Nanobody replacements against photoactive yellow protein

Target, photoactive yellow protein from Corallococcus: MESLDALIQRVDGMSELELDHLPLGMIQLDGQGRILKFNRTEASLARIQAREQIGKNFFYDVAPCTRVRQFFGLFQEGVREKKLYQTFGFVFRFAHGARHVAITLFYSDKTESVWVLVSDKKTPDAR

Starting nanobody, numbered sequentially along its chain: DVQLQASGGGSVQAGGSLRLSCVASQNSAYFSEIGWYRQVPGSQRERVALIQLGKATYAGSVEGRFTISRDNAKNSIYLQMNNLKPEDSAVYYCRAIWWETYWGQGTQVTVSS

Predicted structure:
């Protein structure tokens, strides 16, 4: 896998098929938090259908656990300032369980959108 | 969890070269930032070199002499140090960001005149 920072430089030009083949979750949000893209990798790990998420609000409809300063707050500030690149650990909490992940939030000036990159914790034998 | 193991330090004469290595226990490709820092006793750690968003940046005192690089296939981060000066003597620490900020244990570099 190419490095995360190299990947981020080309995500805006990636097709949905290319995004679906990445080994990490990829979600693109508009400035209001509406889902523009949601790759198959994340859909599989979250146990939902990718197509059904498009147009929903990530923070209010899909992942309400993210409505905290550490996540939603960073998103709002990043959109307001048109600048965001931060990586942090997080726990997604859904009815079916919890996922421990690393989140990278990246604001793209080109598309005026925020990319949410989701990496699950991996053991050495997973790679 | 991620552990970073630093190595490659040692003693050299001024004008010499050293290559520091930092091996991550897990997939370094997921690190959003990697860097090298150095510290002399009694001082704060100072940034020496950083890769973020695919761009390498350097402290002014080392620019043109030091090169940071990475090899994700080997989970390794490197610092090539050329034309070393006595003021480069310090403990050098690698740093990476993923779930948390991770630090290597440090490797001593000593440059004699």
């Amino acid at each position: 896998m190419e490095s995360l920072d190299a990947l981020i430089q080309r995500v805006d030009g990636m097709s949905e098929l290319e995004l679906d083949h990445l080994p990490l979750g990829m979600i693109q949000l508009d400035g209001q938090g509406r889902i523009l893209k949601f790759n198959r990798t994340e859909a599989s790990l979250a146990r939902i259908q990718a197509r059904e998420q498009i147009g929903k609000n990530f923070f209010y409809d899909v992942a309400p656990c993210t409505r905290v300063r550490q996540f939603f707050g960073l998103f709002q500030e990043g959109v307001r300032e048109k600048k965001l690149y931060q990586t942090f650990g997080f726990v997604f909490r859904f009815a079916h369980g919890a996922r421990h992940v690393a989140i990278t939030l990246f604001y793209s000036d080109k598309t005026e959108s925020v990319w949410v990159l989701v990496s699950d914790k991996k053991t050495p034998d997973a790679r | 969890d991620v552990q970073l193991q630093a190595s490659g330090g040692g003693s050299v004469q001024a004008g010499g070269s050293l290559r520091l290595s930092c091996v991550a226990s897990q997939n370094s490709a997921y690190f959003s930032e990697i860097g090298w820092y150095r510290q002399v006793p009694g001082s704060q750690r100072e940034r020496v070199a950083l890769i973020q968003l695919g761009k390498a940046t350097y402290a002014g005192s080392v620019e043109g002499r030091f090169t940071i690089s990475r090899d994700n296939a080997k989970n390794s981060i490197y610092l090539q140090m050329n034309n070393l000066k006595p003021e480069d003597s310090a403990v050098y620490y690698c740093r990476a960001i993923w779930w948390e900020t991770y630090w290597g244990q440090g490797t001593q570099v000593t440059v004699s005149s």

All structures and binding outcomes here come from computation, not measurement.

1. How does A29V/S32T/L53F affect the bound state? Prediction: It is greatly destabilised. In the starting design, CDR1 residue A29 hydrogen-bonds backbone to backbone with target L4, and S32 hydrogen-bonds to target Y85 and T87. L53, in CDR2, rests against that same Y85. Each replacement adds bulk, but the variant has no reliable pose to reveal which matters.

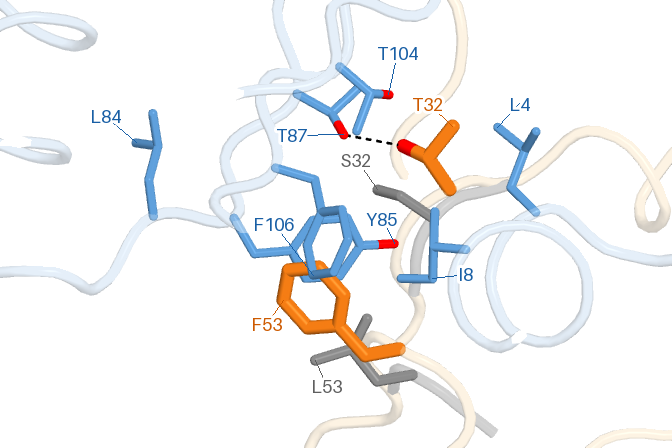
L53F and S32T near target L4, I8, Y85, T87 and F106, with old side chains gray, new ones orange and target residues blue. Here and below, any dashes link polar atoms that lie close in one sampled model; the discussion ignores those that don't recur across predictions.

2. Does N27A/L53F improve the fit to the target? Prediction: No, binding worsens. A27 gives up a faint CDR1 contact with target K122. F53 keeps leucine's backbone hydrogen bond to target Q9 and extends its packing from Y85 to I8, Q9 and F106. These broader contacts do not explain the decline.

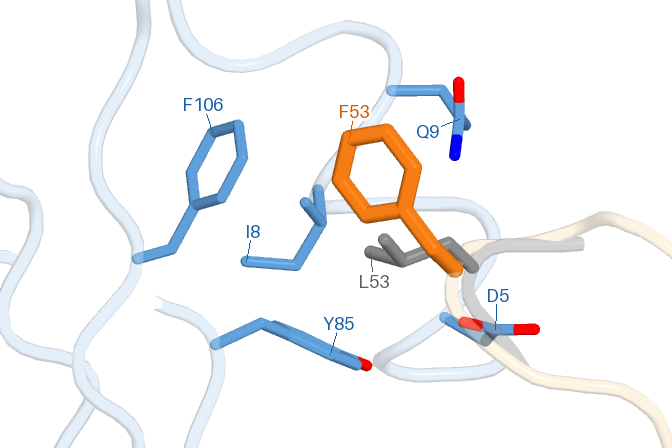
L53F beside target I8, Q9, Y85 and F106.

3. True or false: Y30G/L53F weakens binding. Prediction: True, it becomes far weaker. Glycine removes the CDR1 ring that lies against target M1 and may loosen the loop. No dependable pose emerges, and with F53 also present, the blame cannot be assigned.

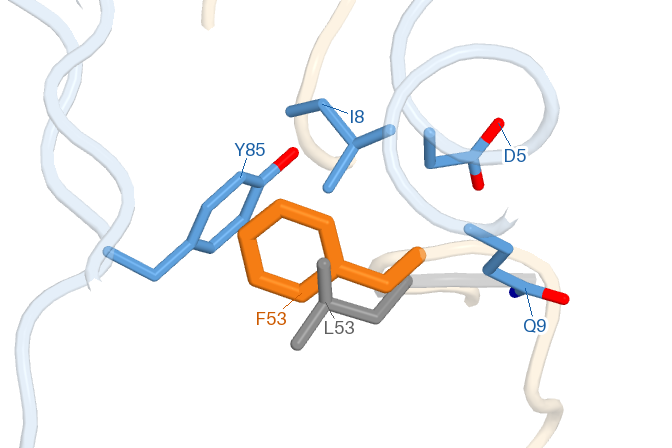
L53F overlaid on the earlier pose, near target D5, I8, Q9 and Y85.

4. How would binding shift with S32H/W99E? Prediction: It would likely weaken sharply. W99, in CDR3, covers target V101, A102, D120 and K121. Glutamate offers a charge in place of that broad ring, while histidine may crowd serine's place beside target Y85 and T87. Both explanations are tentative because the pose is uncertain.

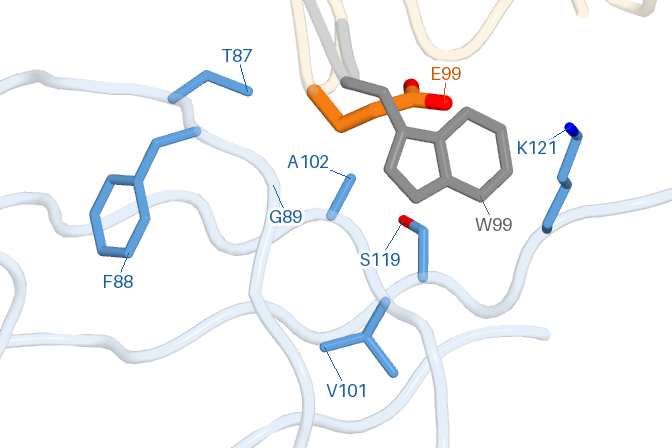
W99E overlaid on the earlier pose, near target G89, V101, A102 and K121.

5. Can you tell me how binding moves with N27D/A29V/L53K? Prediction: It moves downward. The nanobody adopts a different pose, with D27 making a backbone hydrogen bond to target R69 and V29 grazing target R67 and V68 instead of bonding to L4. K53 finds no lasting partner. A charged side chain may be ill suited to leucine's former spot against target Y85.

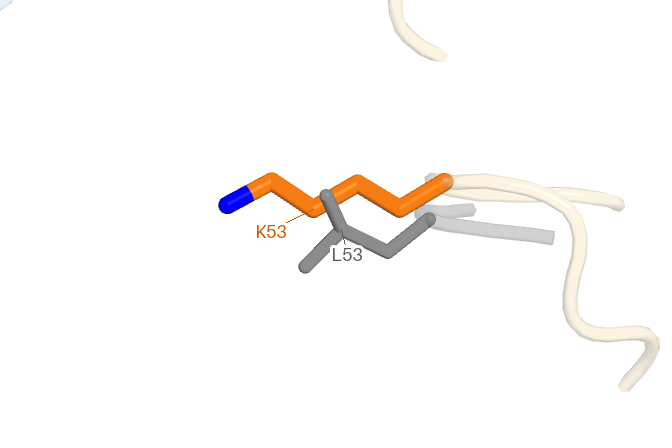
L53K, with the old binder overlaid on the new pose and no target residue near enough to draw.

6. Any binding benefit from Y30I/L53M? Prediction: Yes, a benefit, and this variant becomes the current lead. I30 only brushes target L4, but M53 packs against target I8, Y85 and F106 and keeps the backbone bond to Q9. Elsewhere, binder G54 gains a backbone-to-backbone bond with target D5, I97 meets target T87, and W98 hydrogen-bonds to target S119. Flexible methionine may settle into this hydrophobic patch more easily than phenylalanine, though its effect is not isolated.

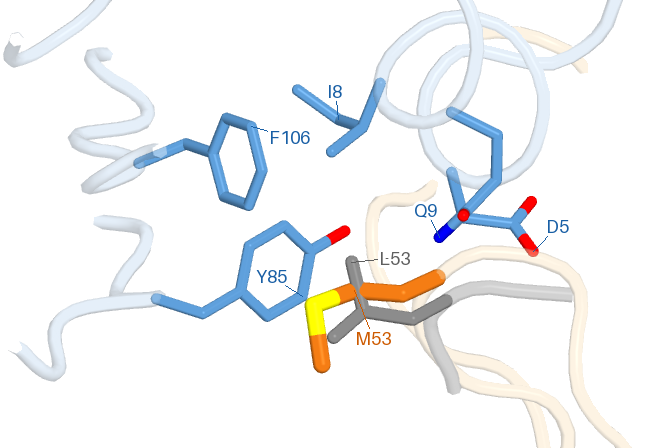
L53M among target I8, Q9, Y85 and F106.

7. What does I30Y/W99F do to the bound state? Prediction: It stabilises it. The restored Y30 lies against target M1, S119 and T123. F99 preserves the backbone bond with target G89 and packs along H100, V101, A102, D120 and K121, so a smaller aromatic ring appears sufficient there. Either replacement could be responsible. The current lead is now the starting design plus L53M/W99F.

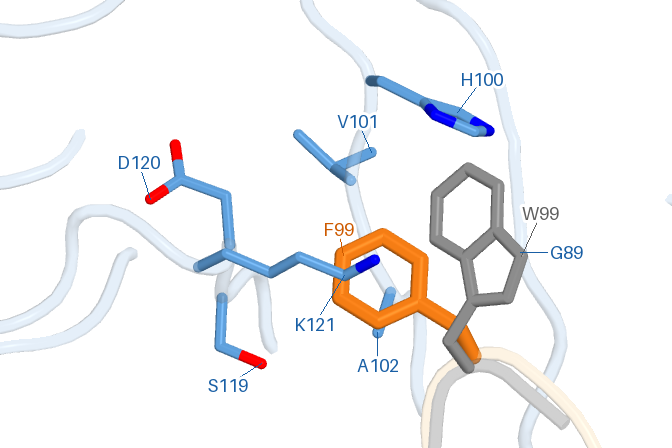
W99F beside target G89, H100, V101, A102, D120 and K121.

8. Does S32G/G54S make the interface more complementary? Prediction: No, binding worsens. G32 loses serine's hydrogen bonds to target Y85 and T87 and hardly reaches either. In CDR2, S54 contacts target D5 but lacks glycine's backbone-to-backbone bond with it. Binder W98 also loses its bond to target S119. The missing hydroxyl at position 32 is a plausible cause.

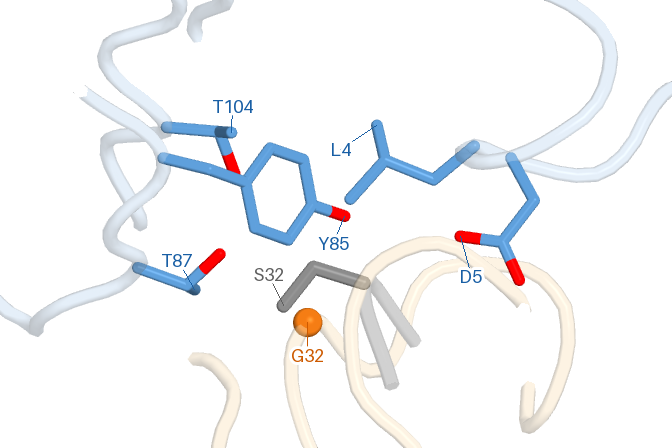
S32G near target L4, Y85 and T87.

9. True or false: G54I/K55I/I97V makes a weaker binder. Prediction: True, by a wide margin. G54 holds its backbone close to target D5, where branched isoleucine may not fit. K55 has no regular target partner, and valine shortens the CDR3 side chain touching target T87. Without a credible pose, these effects cannot be separated.

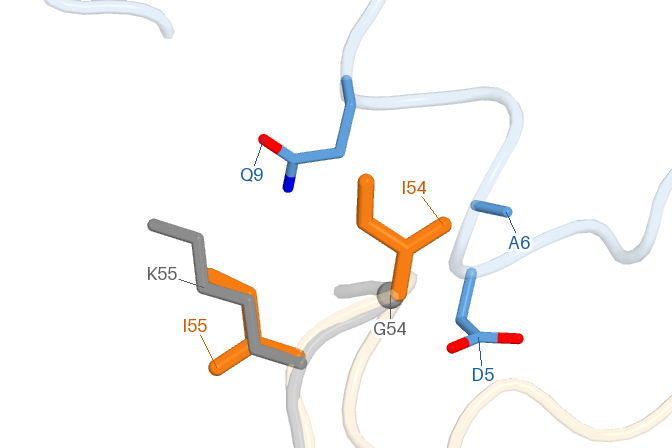
G54I and K55I overlaid on the earlier pose, near target D5, A6 and Q9.

10. What would happen to binding with A29Q/S32T/F99L? Prediction: It would probably fall steeply. Q29 retains the backbone bond with target L4, but T32 merely packs on target Y85, without serine's hydrogen bonds. L99 contacts target F88, A102 and K121, losing H100, V101, D120 and the G89 bond. Binder I97 and W98 lose contacts too, suggesting that CDR3 sits less well without the ring.

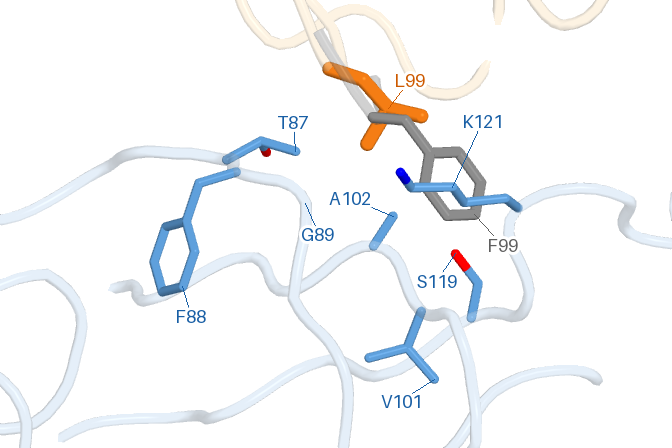
F99L near target F88, G89, V101, A102 and K121.

11. Could you say how binding changes with S32T/F99W? Prediction: It drops a long way. T32 keeps the hydrogen bonds to target Y85 and T87 and touches L4. W99 still covers target H100, V101, A102 and K121, but the G89 bond disappears, as does the bond from binder W98 to target S119. Tryptophan bonds with G89 in earlier designs, so the trouble may lie in this combination.

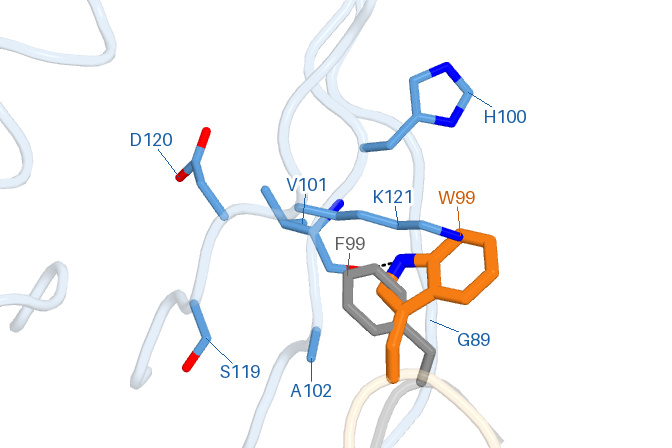
F99W beside target G89, H100, V101, A102 and K121.

12. Any gain in binding from F31Y/F99N? Prediction: None, the pair is a major liability. F31, in CDR1, only skims target L4 and D5, and tyrosine adds a hydroxyl to it. Small, polar asparagine probably cannot replace the ring against target V101 and A102, although no trustworthy pose is available to check.

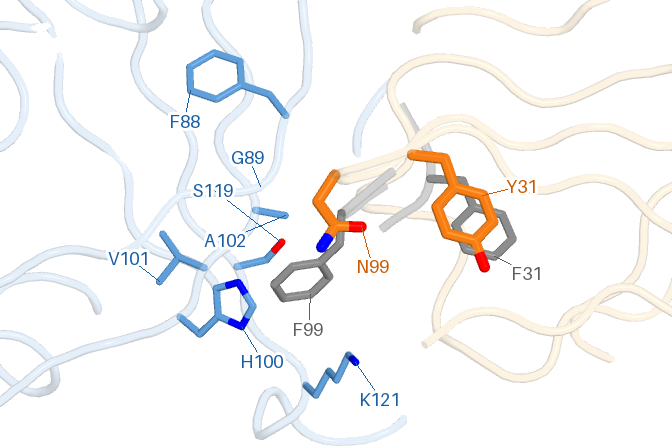
F99N and F31Y overlaid on the earlier pose, with target G89, H100, V101 and A102.

13. How would you describe the bound state after K55V/W98S? Prediction: It is severely destabilised. W98, in CDR3, packs against target A102, D120 and K121 and hydrogen-bonds to S119. Serine is unlikely to span that surface. The pose is unresolved, and K55V may also contribute despite lysine's lack of stable target contacts.

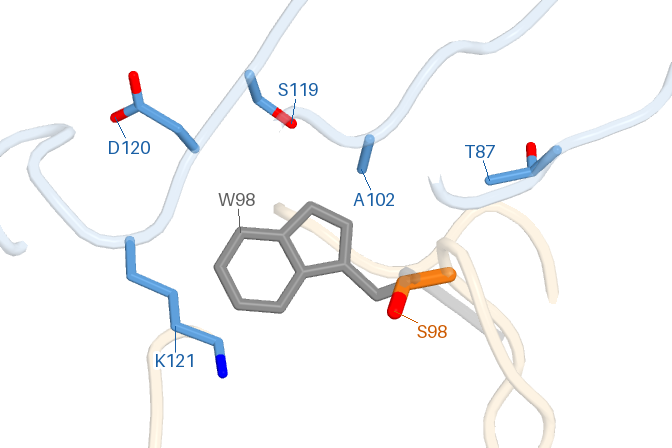
W98S overlaid on the earlier pose, near target A102, S119, D120 and K121.

14. Does Y30T/F99L give a better fit? Prediction: No, binding is much worse. The replacements remove the rings at position 30, against target M1, S119 and T123, and at position 99, against target H100 through A102. No convincing pose results. Reduced packing is a reasonable guess, consistent with round 10, which also carries L99.

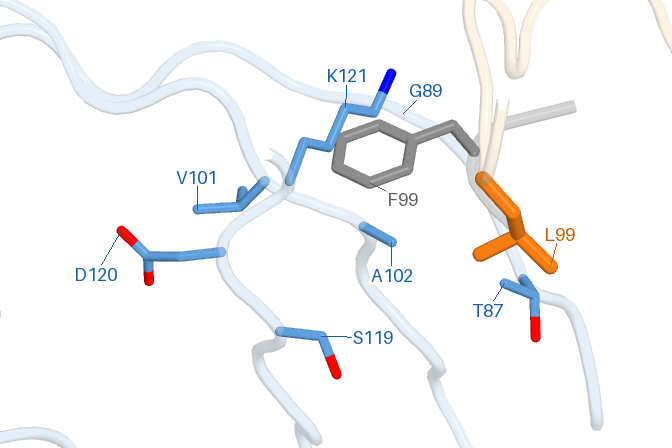
F99L near target G89, V101, A102, D120 and K121.

15. True or false: Q52K/G54S weakens the binder's hold. Prediction: False, binding barely shifts, and the current lead stays. K52, in CDR2, packs on target Y85 as glutamine does. S54 trades glycine's backbone-to-backbone bond for hydrogen bonds to the backbone of target D5 and A6, while binder N27 gains one to target T123. Serine's apparent acceptability here points toward S32G as the problem in round 8.

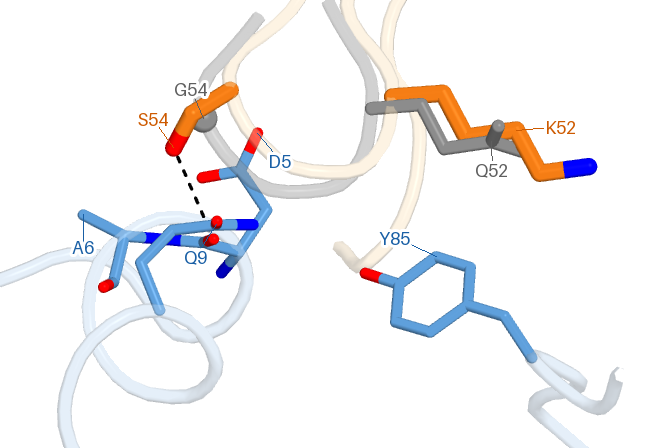
G54S and Q52K beside target D5, A6, Q9 and Y85.

16. How would binding respond to F31H/K55Y? Prediction: It would likely weaken greatly. F31 has only marginal contact with target L4 and D5, and K55 has none that persists, so the old contacts do not explain the loss. The variant has no reliable pose. These residues might help shape their loops.

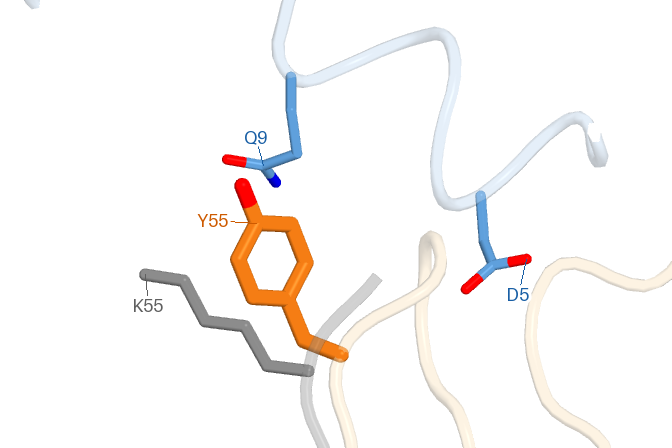
K55Y overlaid on the earlier pose, near target D5 and Q9.

17. Can you tell me which way binding goes with S32R/F99Y? Prediction: It goes sharply downward. Long R32 keeps the backbone bond to target Y85 and reaches Q86, but loses T87. Y99 packs toward target F88 and G89, giving up H100, V101, D120 and the G89 backbone bond. Either arginine's bulk or tyrosine's added hydroxyl could be disturbing the fit.

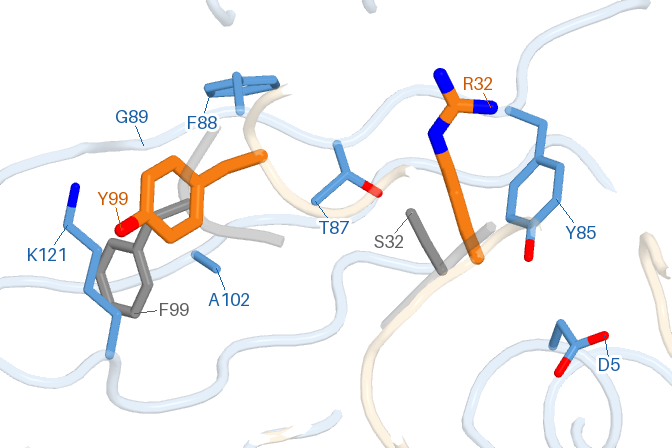
F99Y and S32R near target Y85, T87, F88, G89 and A102.

18. Any binding benefit from A29Q/S32T/E33Q? Prediction: Yes, and all three replacements pass into the current lead. Q29 maintains the backbone bond with target L4. T32 keeps a hydrogen bond to target T87 and packs on L4, Y85 and T87, while binder Y30 also gains L4. Q33 removes a CDR1 charge without steadily touching the target. Round 10 shares A29Q/S32T, so the contrast suggests that keeping F99, adding Q33, or both make the difference.

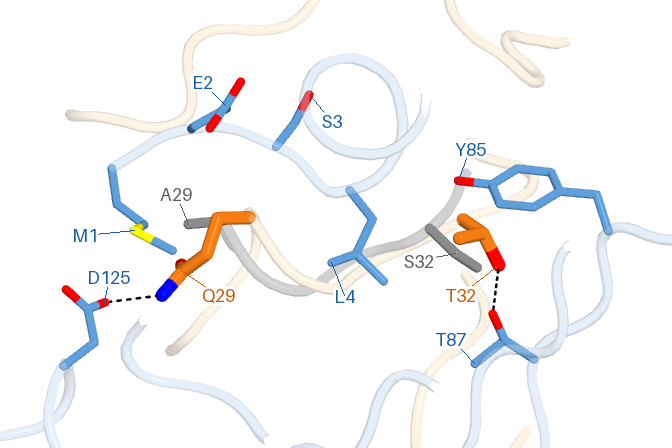
S32T and A29Q near target M1, L4, Y85 and T87.

19. What is the impact of Q29V/F99Y on the bound state? Prediction: It is strongly destabilised. V29 keeps the backbone bond with target L4 and adds packing on M1. As in round 17, Y99 favors target F88 over H100 and V101 and loses the G89 bond. The salt bridge between framework R70 and target D5 also goes. The repeated pattern casts suspicion on tyrosine, though V29 may contribute.

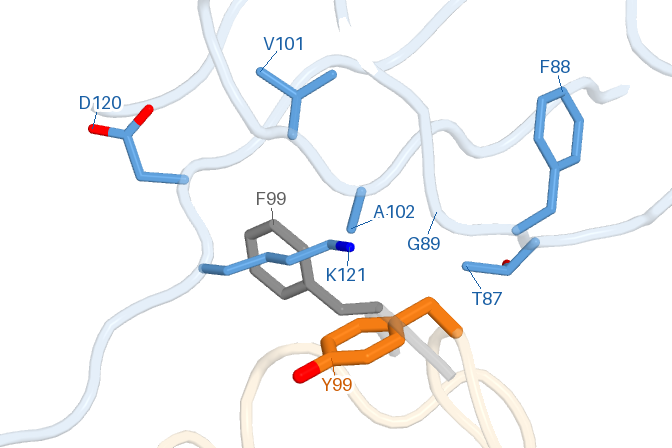
F99Y near target F88, G89, V101, A102 and K121.

The best design overall comes from round 18 and carries A29Q/S32T/E33Q/L53M/W99F. It has a confidently modelled interface and is predicted to bind far better than the starting nanobody.

Final design: DVQLQASGGGSVQAGGSLRLSCVASQNSQYFTQIGWYRQVPGSQRERVALIQMGKATYAGSVEGRFTISRDNAKNSIYLQMNNLKPEDSAVYYCRAIWFETYWGQGTQVTVSS

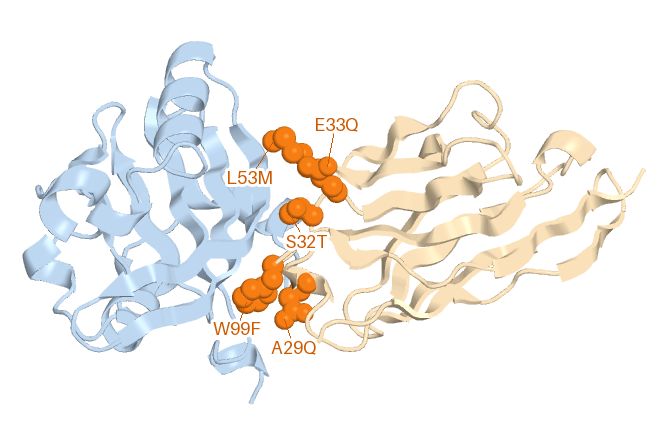
The final complex, with the target pale blue, the binder pale orange and side chains that differ from the start as orange spheres.

What does this target want from a binder? In CDR3, the predictions favor aromatic side chains: W98 across target A102 and S119 through K121, and F99 along H100 through A102, with its backbone bonded to G89. In CDR2, they favor flexible, hydrophobic M53 against target I8, Y85 and F106, and a small glycine or serine at position 54 beside D5. In CDR1, they favor a backbone bond from position 29 to target L4, the packing of Y30, and a small hydroxyl-bearing residue at position 32 for target T87, with threonine helping only as part of A29Q/S32T/E33Q. Framework residues D1 and R70 add salt bridges to target K121 and D5, respectively.

The predictions disfavor variants with nonaromatic residues or tyrosine at binder position 99, serine at 98, phenylalanine or lysine at 53, isoleucine at 54, or glycine, histidine or arginine at 32. Variants that alter F31 or K55 also fare poorly, despite little direct contact. Every replacement is tested alongside others, so these individual preferences remain inferences.